The target is the ERV/ALR sulfhydryl oxidase domain of putative FAD-linked sulfhydryl oxidase 088R from Frog virus 3.

Target sequence: GPFGPSGFGPSMWFTMHSGAAERAIRGGYLTENEKAAWESWLRNLWVCIPCESCRRHYMGIVNAVDFGSVNTGDKVFRLTVDIHNMVNARLNKPHVTLQKAICIY

Starting minibinder sequence: MGFSPKVQEEFEISYLKFMKRTKGLYRYAKKKGNKKKEKLIKKPIEDWKILFDPFLEKIIAAK

Computed backbone of the complex, before any changes:
């Protein structure tokens, strides 16, 4: 399909997870600018998804997220893993535990 | 440094591919006059400067 095997393309997922992991390693609290950027980017990423039903499913996932509580890089990383697993569940792809995700990124 | 050279290399490759694809979608929306989609794609591109460019710049500076 237009997004490859994951519906978002491997390059998008790897960017998301490793970027979040890098922020998590820097530690501390996200600035307000960083919080806004993570929320904005994750909420608007659907524009890159060509499959309509995939797009709607992704939008449903992010609409349910409490972005206000996502104030550290660790929380962003966990959120990105949770989102990916919910997308994969719809696509009948394997679930990745948080511990395994930490080992990858 | 919490990242292996392999992860750093894969981030650079992945981010640049993702950038190229997303900027392509932006240019195509602009070419077609789809102002709604053009605006929607522009915002994620702007967010990269805060989210991902710092990591990319660190990787480039280490070469």
């Amino acid at each position: 399909g237009p997004f490859g095997p994951s519906g978002f393309g491997p390059s998008m997922w790897f960017t998301m997870h490793s970027g979040a992991a890098e922020r998590a390693i820097r530690g501390g609290y996200l600035t307000e600018n960083e919080k806004a950027a993570w929320e904005s980017w994750l909420r608007n990423l659907w524009v890159c998804i060509p499959c309509e039903s995939c797009r709607r499913h992704y939008m449903g996932i992010v609409n349910a997220v409490d972005f206000g509580s996502v104030n550290t890089g660790d929380k962003v990383f966990r959120l990105t893993v949770d989102i990916h697993n919910m997308v994969n569940a719809r696509l009948n792809k394997p679930h990745v535990t948080l511990q395994k995700a930490i080992c990858i990124y | 440094m919490g990242f292996s050279p392999k992860v750093q290399e894969e981030f650079e490759i992945s981010y640049l591919k993702f950038m190229k694809r997303t900027k392509g979608l932006y240019r195509y929306a602009k070419k077609k006059g789809n102002k709604k989609k053009e605006k929607l794609i522009k915002k994620p591109i702007e967010d990269w400067k805060i989210l991902f460019d710092p990591f990319l710049e660190k990787i480039i500076a280490a070469k």

All structures and effects on binding described here are computed predictions, not laboratory measurements.

## Round 1

What does E10H+R21K+F55L do to the starting binder? Its Glu10 rests on target Phe14, its Arg21 has no steady partner, and its Phe55 lies against target Ser18 and Glu22.

The modelled interface improves, and this variant becomes the incumbent. Lys21 reaches target Gly7 and Phe8, while His10 keeps Phe14 and Leu55 keeps only Glu22. The lysine's new packing may contribute, but the mutations cannot be credited separately.

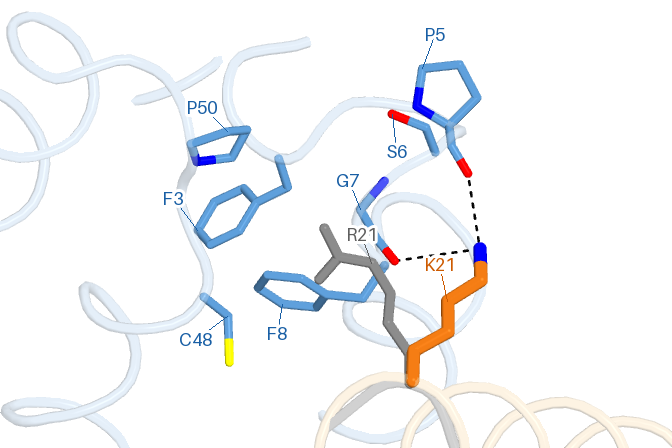
R21K near target Gly7, Phe8 and Cys48, with the old side chain gray, the new one orange and target residues blue. In every panel, a dashed line is a polar contact in that particular model; some don't hold up in repeat predictions, and the text doesn't count them.

## Round 2

How about V7H+F18Y+F52Q? Binder Val7 grazes target Phe14 and Ile104. Phe18 meets target Phe8, Ser11, Met12, Trp41 and Leu45, and Phe52 meets target Thr15, Gly19, Trp38 and Trp41.

This is probably a predicted loss, so the incumbent stays. The pose shifts, with His7 reaching target Ala21, Ile102 and Tyr105, and Tyr18 hydrogen-bonding to target Trp41. Gln52 merely brushes target Glu22, and its lost packing may outweigh those additions.

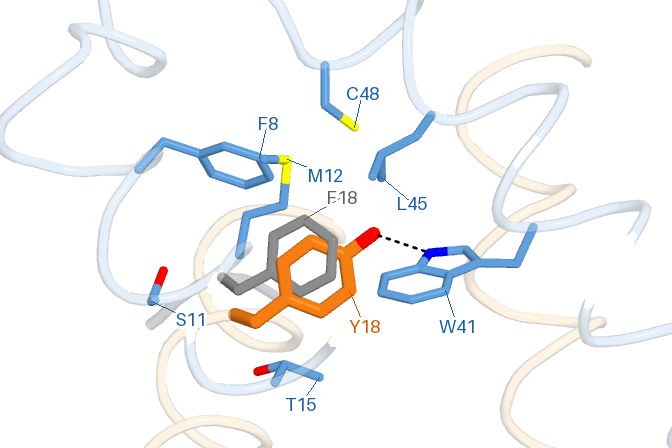
F18Y among target Phe8, Met12, Thr15 and Trp41.

## Round 3

Binder His10 leans on target Phe14. What follows from H10Q?

The prediction is about level, and the mutation is not kept. Gln10 leans on the same phenylalanine, which suggests that this contact needs no ring on the binder's side.

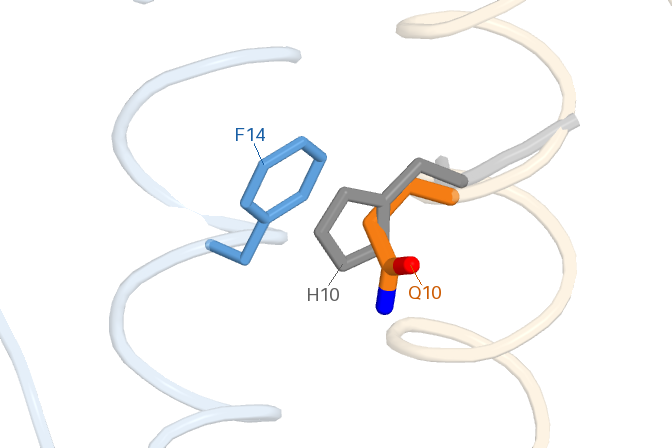
H10Q beside target Phe14.

## Round 4

What happens with I41A, given that binder Ile41 sits against target Val47?

The modelled interface deteriorates, and isoleucine stays. Ala41 hardly reaches the valine, so in this setting a methyl group seems too short to maintain the hydrophobic contact.

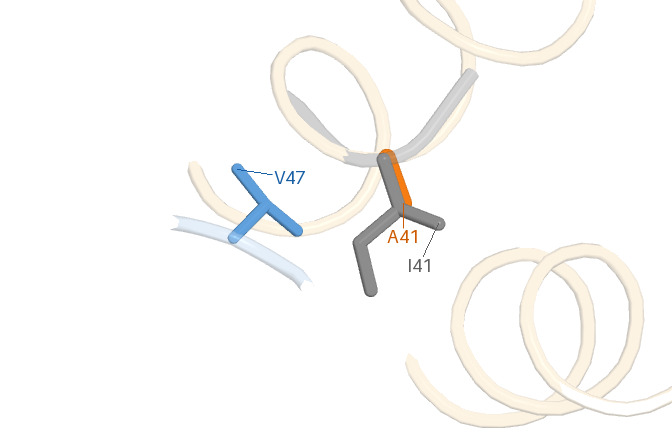
I41A beside target Val47.

## Round 5

Binder Phe11 touches target Thr15, Lys21 touches target Gly7 and Phe8, and Ile41 touches target Val47. Where does F11T+K21Q+I41P lead?

It leads to a large predicted loss and is dropped. The binder can no longer be placed reliably, so there are no contacts to read. Proline may disrupt the second helix, since it lacks a backbone hydrogen-bond donor, though the other mutations could share the blame.

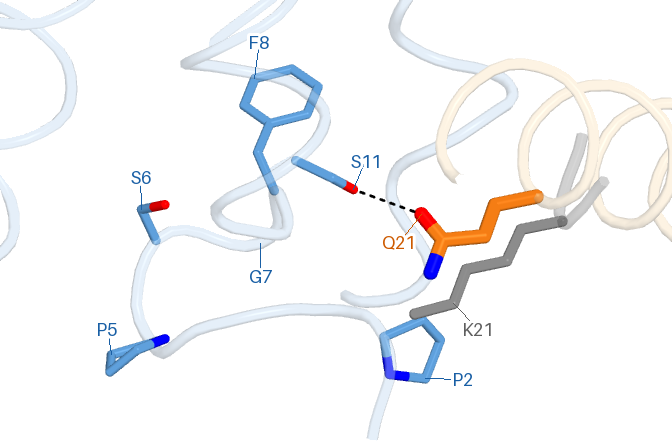
K21Q with target Ser6, Gly7, Phe8 and Ser11.

## Round 6

What would you expect of L40A+I41A+K43Q? Along the binder's second helix, Leu40 contacts target Trp46, Ile41 contacts target Val47, and Lys43 skims target Ser40 and Asn44.

The modelled interface holds about steady, and the incumbent remains. Ala40 fits against target Asn44, Trp46 and Val47, Ala41 reaches Val47, and Gln43 hydrogen-bonds to target Ser40. Since I41A alone is a predicted loss, its companions appear to compensate.

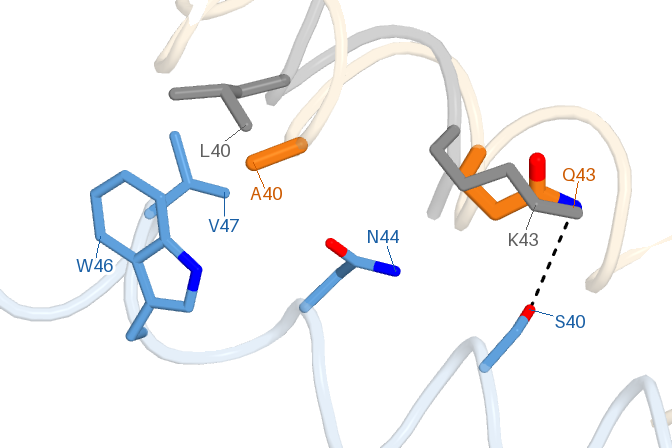
L40A+K43Q facing target Ser40, Asn44, Trp46 and Val47.

## Round 7

And L40A by itself, trimming the binder leucine that meets target Trp46?

It is expected to help and joins the incumbent. Ala40 still touches Trp46, so the contacts do not explain the gain. Alanine's strong preference for helices is one possible contribution.

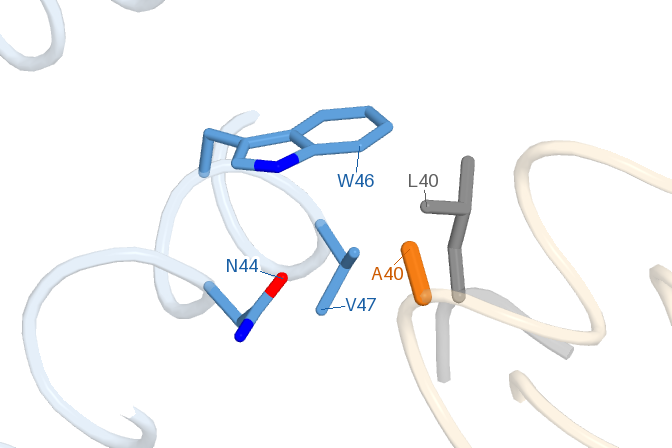
L40A near target Asn44, Trp46 and Val47.

## Round 8

In the binder's opening loop, Met1 lies across target Ala21, Ala24 and Ile25. How does M1N fare?

A slight predicted loss results, and the incumbent stands. Asn1 only grazes target Ile102 and Cys103, and binder Phe18 loses target Cys48. Leaving a small hydrophobic patch may carry a modest cost in this background.

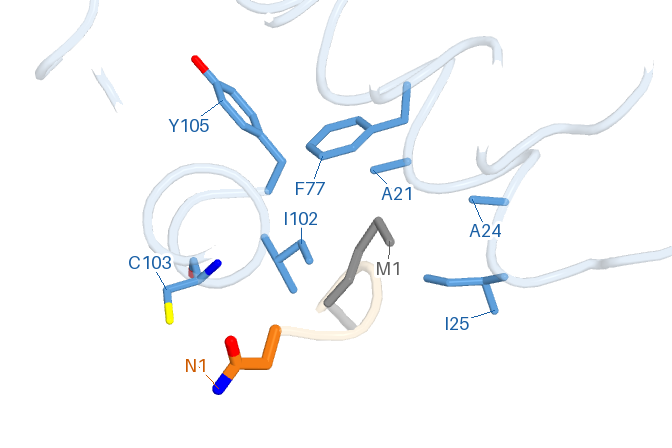
M1N with target Ala21, Ala24, Ile25, Ile102 and Cys103.

## Round 9

What comes of F18N+K21Y+A40T? Binder Phe18 nestles among target Phe8, Ser11, Met12, Trp41 and Cys48, while Lys21 meets target Phe8 and Ala40 meets target Trp46.

The combination is expected to hurt and is set aside. Asn18 hydrogen-bonds to target Ser11 and Thr15, Tyr21 reaches the target's N-terminus and Cys48, and Thr40 adds target Val47. These additions probably cannot replace the phenyl ring's packing against Phe8 and Trp41, or binder Tyr15's lost hold on Thr15.

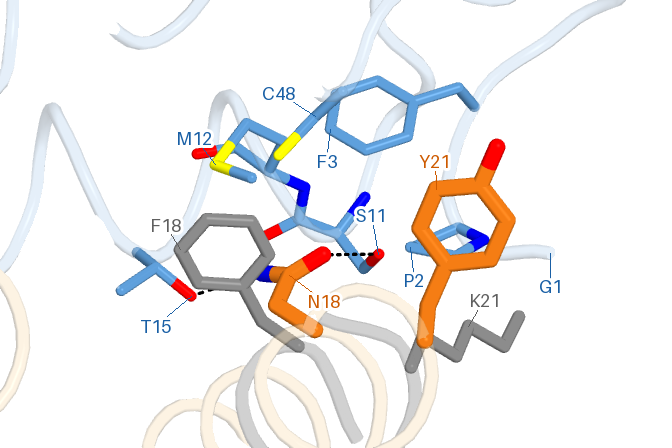
F18N+K21Y near target Pro2, Ser11, Met12, Thr15 and Cys48.

## Round 10

Binder Lys17 runs alongside target Ser11. Which way does K17N move things?

The modelled interface probably deteriorates, so lysine stays. Asn17 keeps the contact and adds hydrogen bonds to Ser11 and the backbone of target Gly7. The contacts offer no clear cause, although polar groups must give up water to pair, so new hydrogen bonds need not pay.

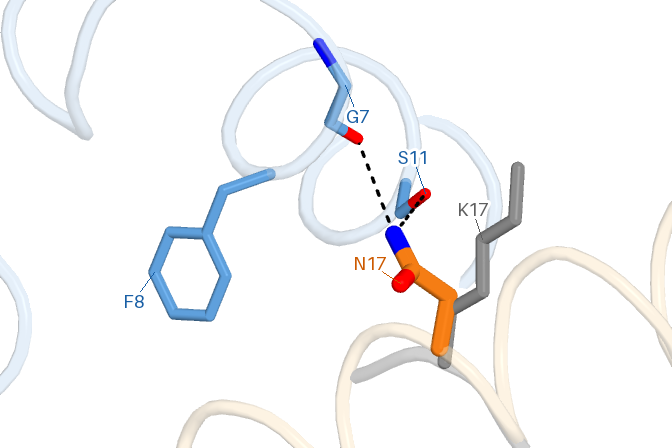
K17N beside target Gly7, Phe8 and Ser11.

## Round 11

How does the binder take K21N+D47W+L55N? Its Lys21 touches target Phe8, its Asp47 hydrogen-bonds to target Ser40 and the backbone of Trp41, and its Leu55 touches target Glu22.

The modelled interface deteriorates sharply, and the variant is discarded. No trustworthy arrangement of the complex emerges. A bulky tryptophan may not fit where aspartate makes close polar contacts, but its effect is not isolated.

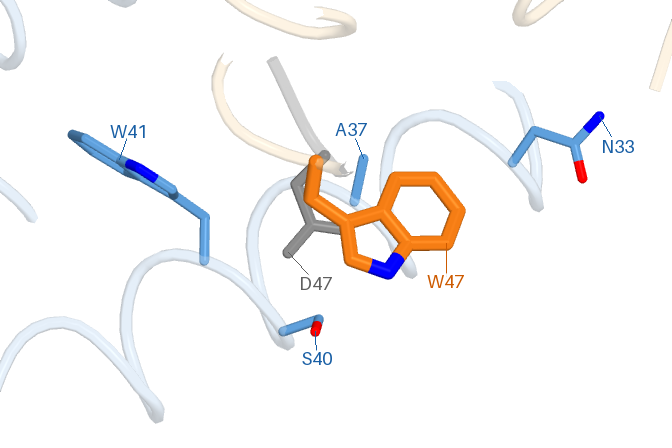
D47W with target Asn33, Ala37, Ser40 and Trp41.

## Round 12

What about Y15N+F18V+T22M, all in the first helix? Binder Tyr15 packs against target Thr15 and makes a backbone hydrogen bond to it. Phe18 spans target Phe8, Ser11, Met12, Trp41 and Cys48, and Thr22 brushes Phe8 and Cys48.

Here we get a predicted loss, and nothing is kept. Met22 settles on target Cys48, but Asn15 scarcely meets Thr15, and Val18 falls short of Trp41 and Cys48. The aromatic side chains likely supply a reach that their smaller replacements lack.

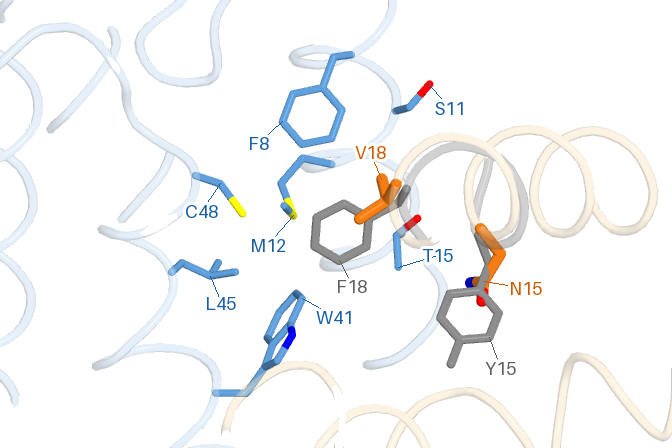
Y15N+F18V among target Phe8, Met12, Thr15 and Trp41.

## Round 13

Binder Met1 covers target Ala21, Ala24 and Ile25, His10 meets target Phe14, and Trp48 meets target Trp41. What is your guess for M1N+H10Q+W48S?

It is a predicted gain, and all three mutations enter the incumbent. Asn1 has no steady partner, Gln10 keeps Phe14, and Ser48 hydrogen-bonds to Trp41. Binder Phe18 also picks up target Leu45. Because M1N alone is slightly unfavorable and H10Q neutral, W48S is the likeliest contributor, though it is never tested alone.

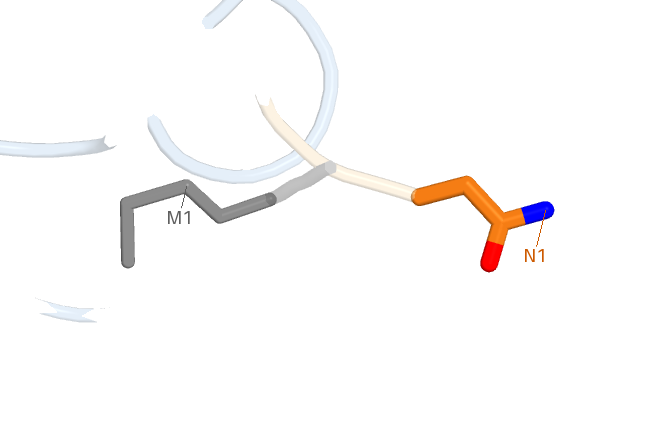
M1N, with the old binder laid onto the new pose and no target residue near enough to draw.

## Round 14

Binder Val7 now rests on target Phe14. What does V7S bring?

Little change is predicted, and valine stays. Ser7 hydrogen-bonds to the backbone of target Tyr105, perhaps an even trade for the hydrophobic contact.

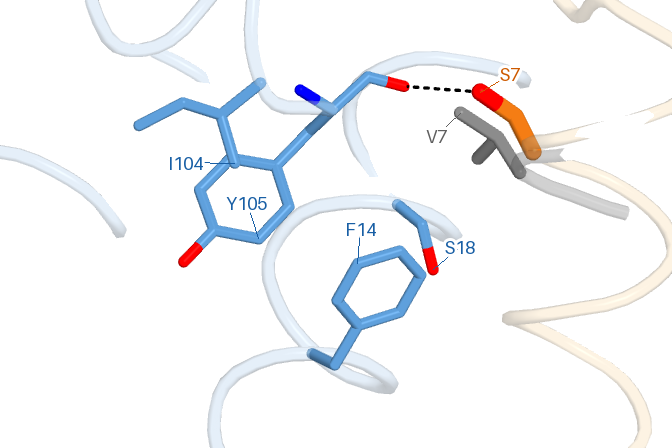
V7S near target Phe14, Ser18, Ile104 and Tyr105.

## Round 15

How will S48I+L51M+K58H turn out? Binder Ser48 hydrogen-bonds to target Trp41, Leu51 fits against target Ala37, Trp38 and Trp41, and Lys58 forms a salt bridge with target Glu22.

Together they are expected to hurt, so the incumbent holds. Met51 keeps the leucine's partners, Ile48 touches Trp41 without a hydrogen bond, and His58 makes no lasting contact. The missing polar interactions are a plausible cause.

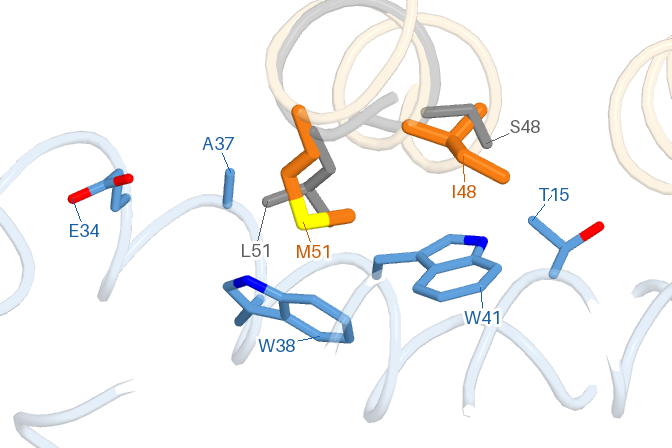
S48I+L51M facing target Ala37, Trp38 and Trp41.

## Round 16

What if A40Y puts a ring where binder Ala40 meets target Trp46?

The modelled interface is essentially unchanged, and alanine is retained. Tyr40 touches target Trp46 and Val47. There is apparently room here, so small size alone is unlikely to explain alanine's earlier advantage.

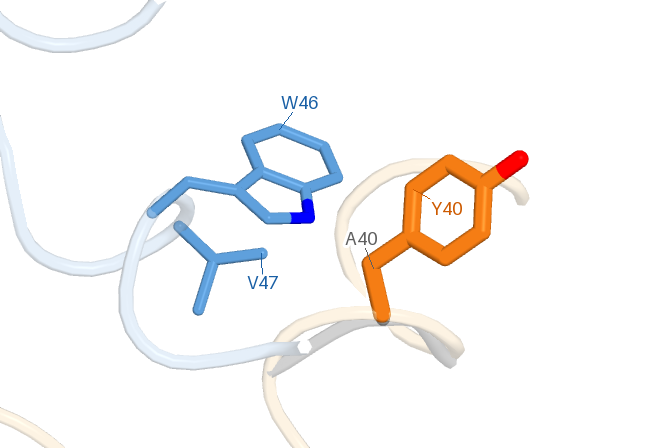
A40Y beside target Trp46 and Val47.

## Round 17

Binder Lys21 contacts target Phe8, Ala40 contacts target Trp46, and Phe52 contacts target Thr15, Gly19, Trp38 and Trp41. Where does K21Y+A40L+F52H land?

It is predicted to roughly tie with the incumbent, which stays. Tyr21 meets target Pro5, Phe8 and Cys48 and hydrogen-bonds to the cysteine's backbone. Leu40 only skims target Trp46 and Val47, while His52 keeps the phenylalanine's partners except Gly19. Histidine's flat ring may stand in for phenylalanine, or opposing effects may cancel.

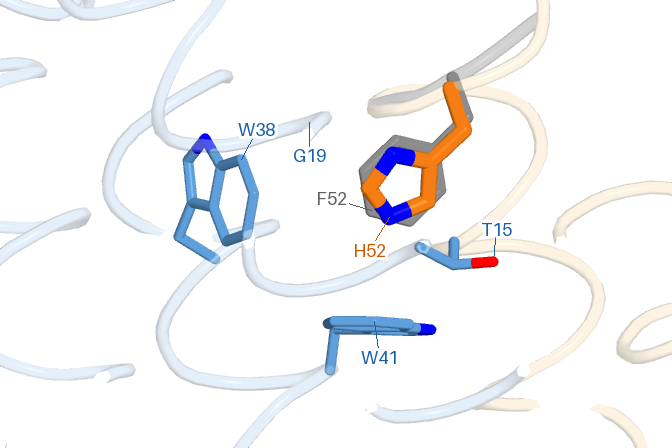
F52H among target Thr15, Gly19, Trp38 and Trp41.

## What the predictions favor

The best design is the incumbent from round 13. It differs from the start by M1N+E10Q+R21K+L40A+W48S+F55L, a large predicted gain with a confidently modelled interface.

Final sequence: NGFSPKVQEQFEISYLKFMKKTKGLYRYAKKKGNKKKEKAIKKPIEDSKILFDPLLEKIIAAK

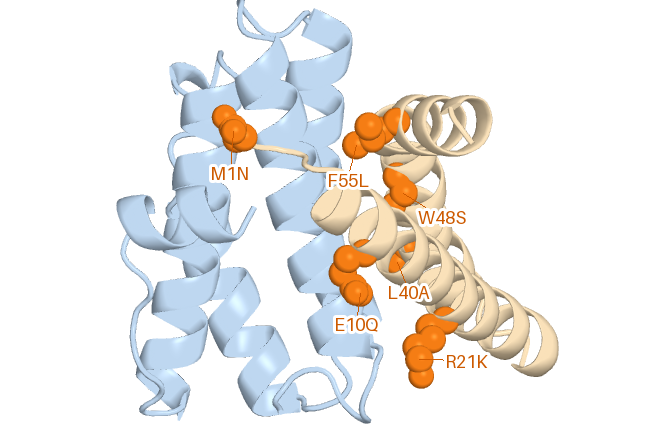
The whole final complex, with the target pale blue, the binder pale orange and side chains that differ from the start as orange spheres.

The predictions favor a hydrophobic core around target Trp41. Binder Phe18 links that tryptophan to target Phe8, Met12 and Leu45, while binder Leu51 and Phe52 cover it together with target Trp38. Phenylalanine looks best at position 18 and a flat ring seems useful at 52, although both are varied only in combination. Binder Phe11 and Tyr15 extend the packing to target Thr15, and binder Ile41 gives hydrophobic reach to target Val47.

Around that core, the favored binder has specific polar partners: Asp47 for target Ser40 and the Trp41 backbone, Ser48 for Trp41, and Lys58 for target Glu22. Binder positions 7 and 10 are more permissive, and at position 40 alanine outranks leucine while tyrosine does about as well as alanine.

The predictions argue against proline within the second helix, bulk at position 47, and shrinking the aromatics at 15, 18 or 52, all on evidence from combined mutations. They also give no reason to chase hydrogen bonds for their own sake, least of all at the expense of core packing.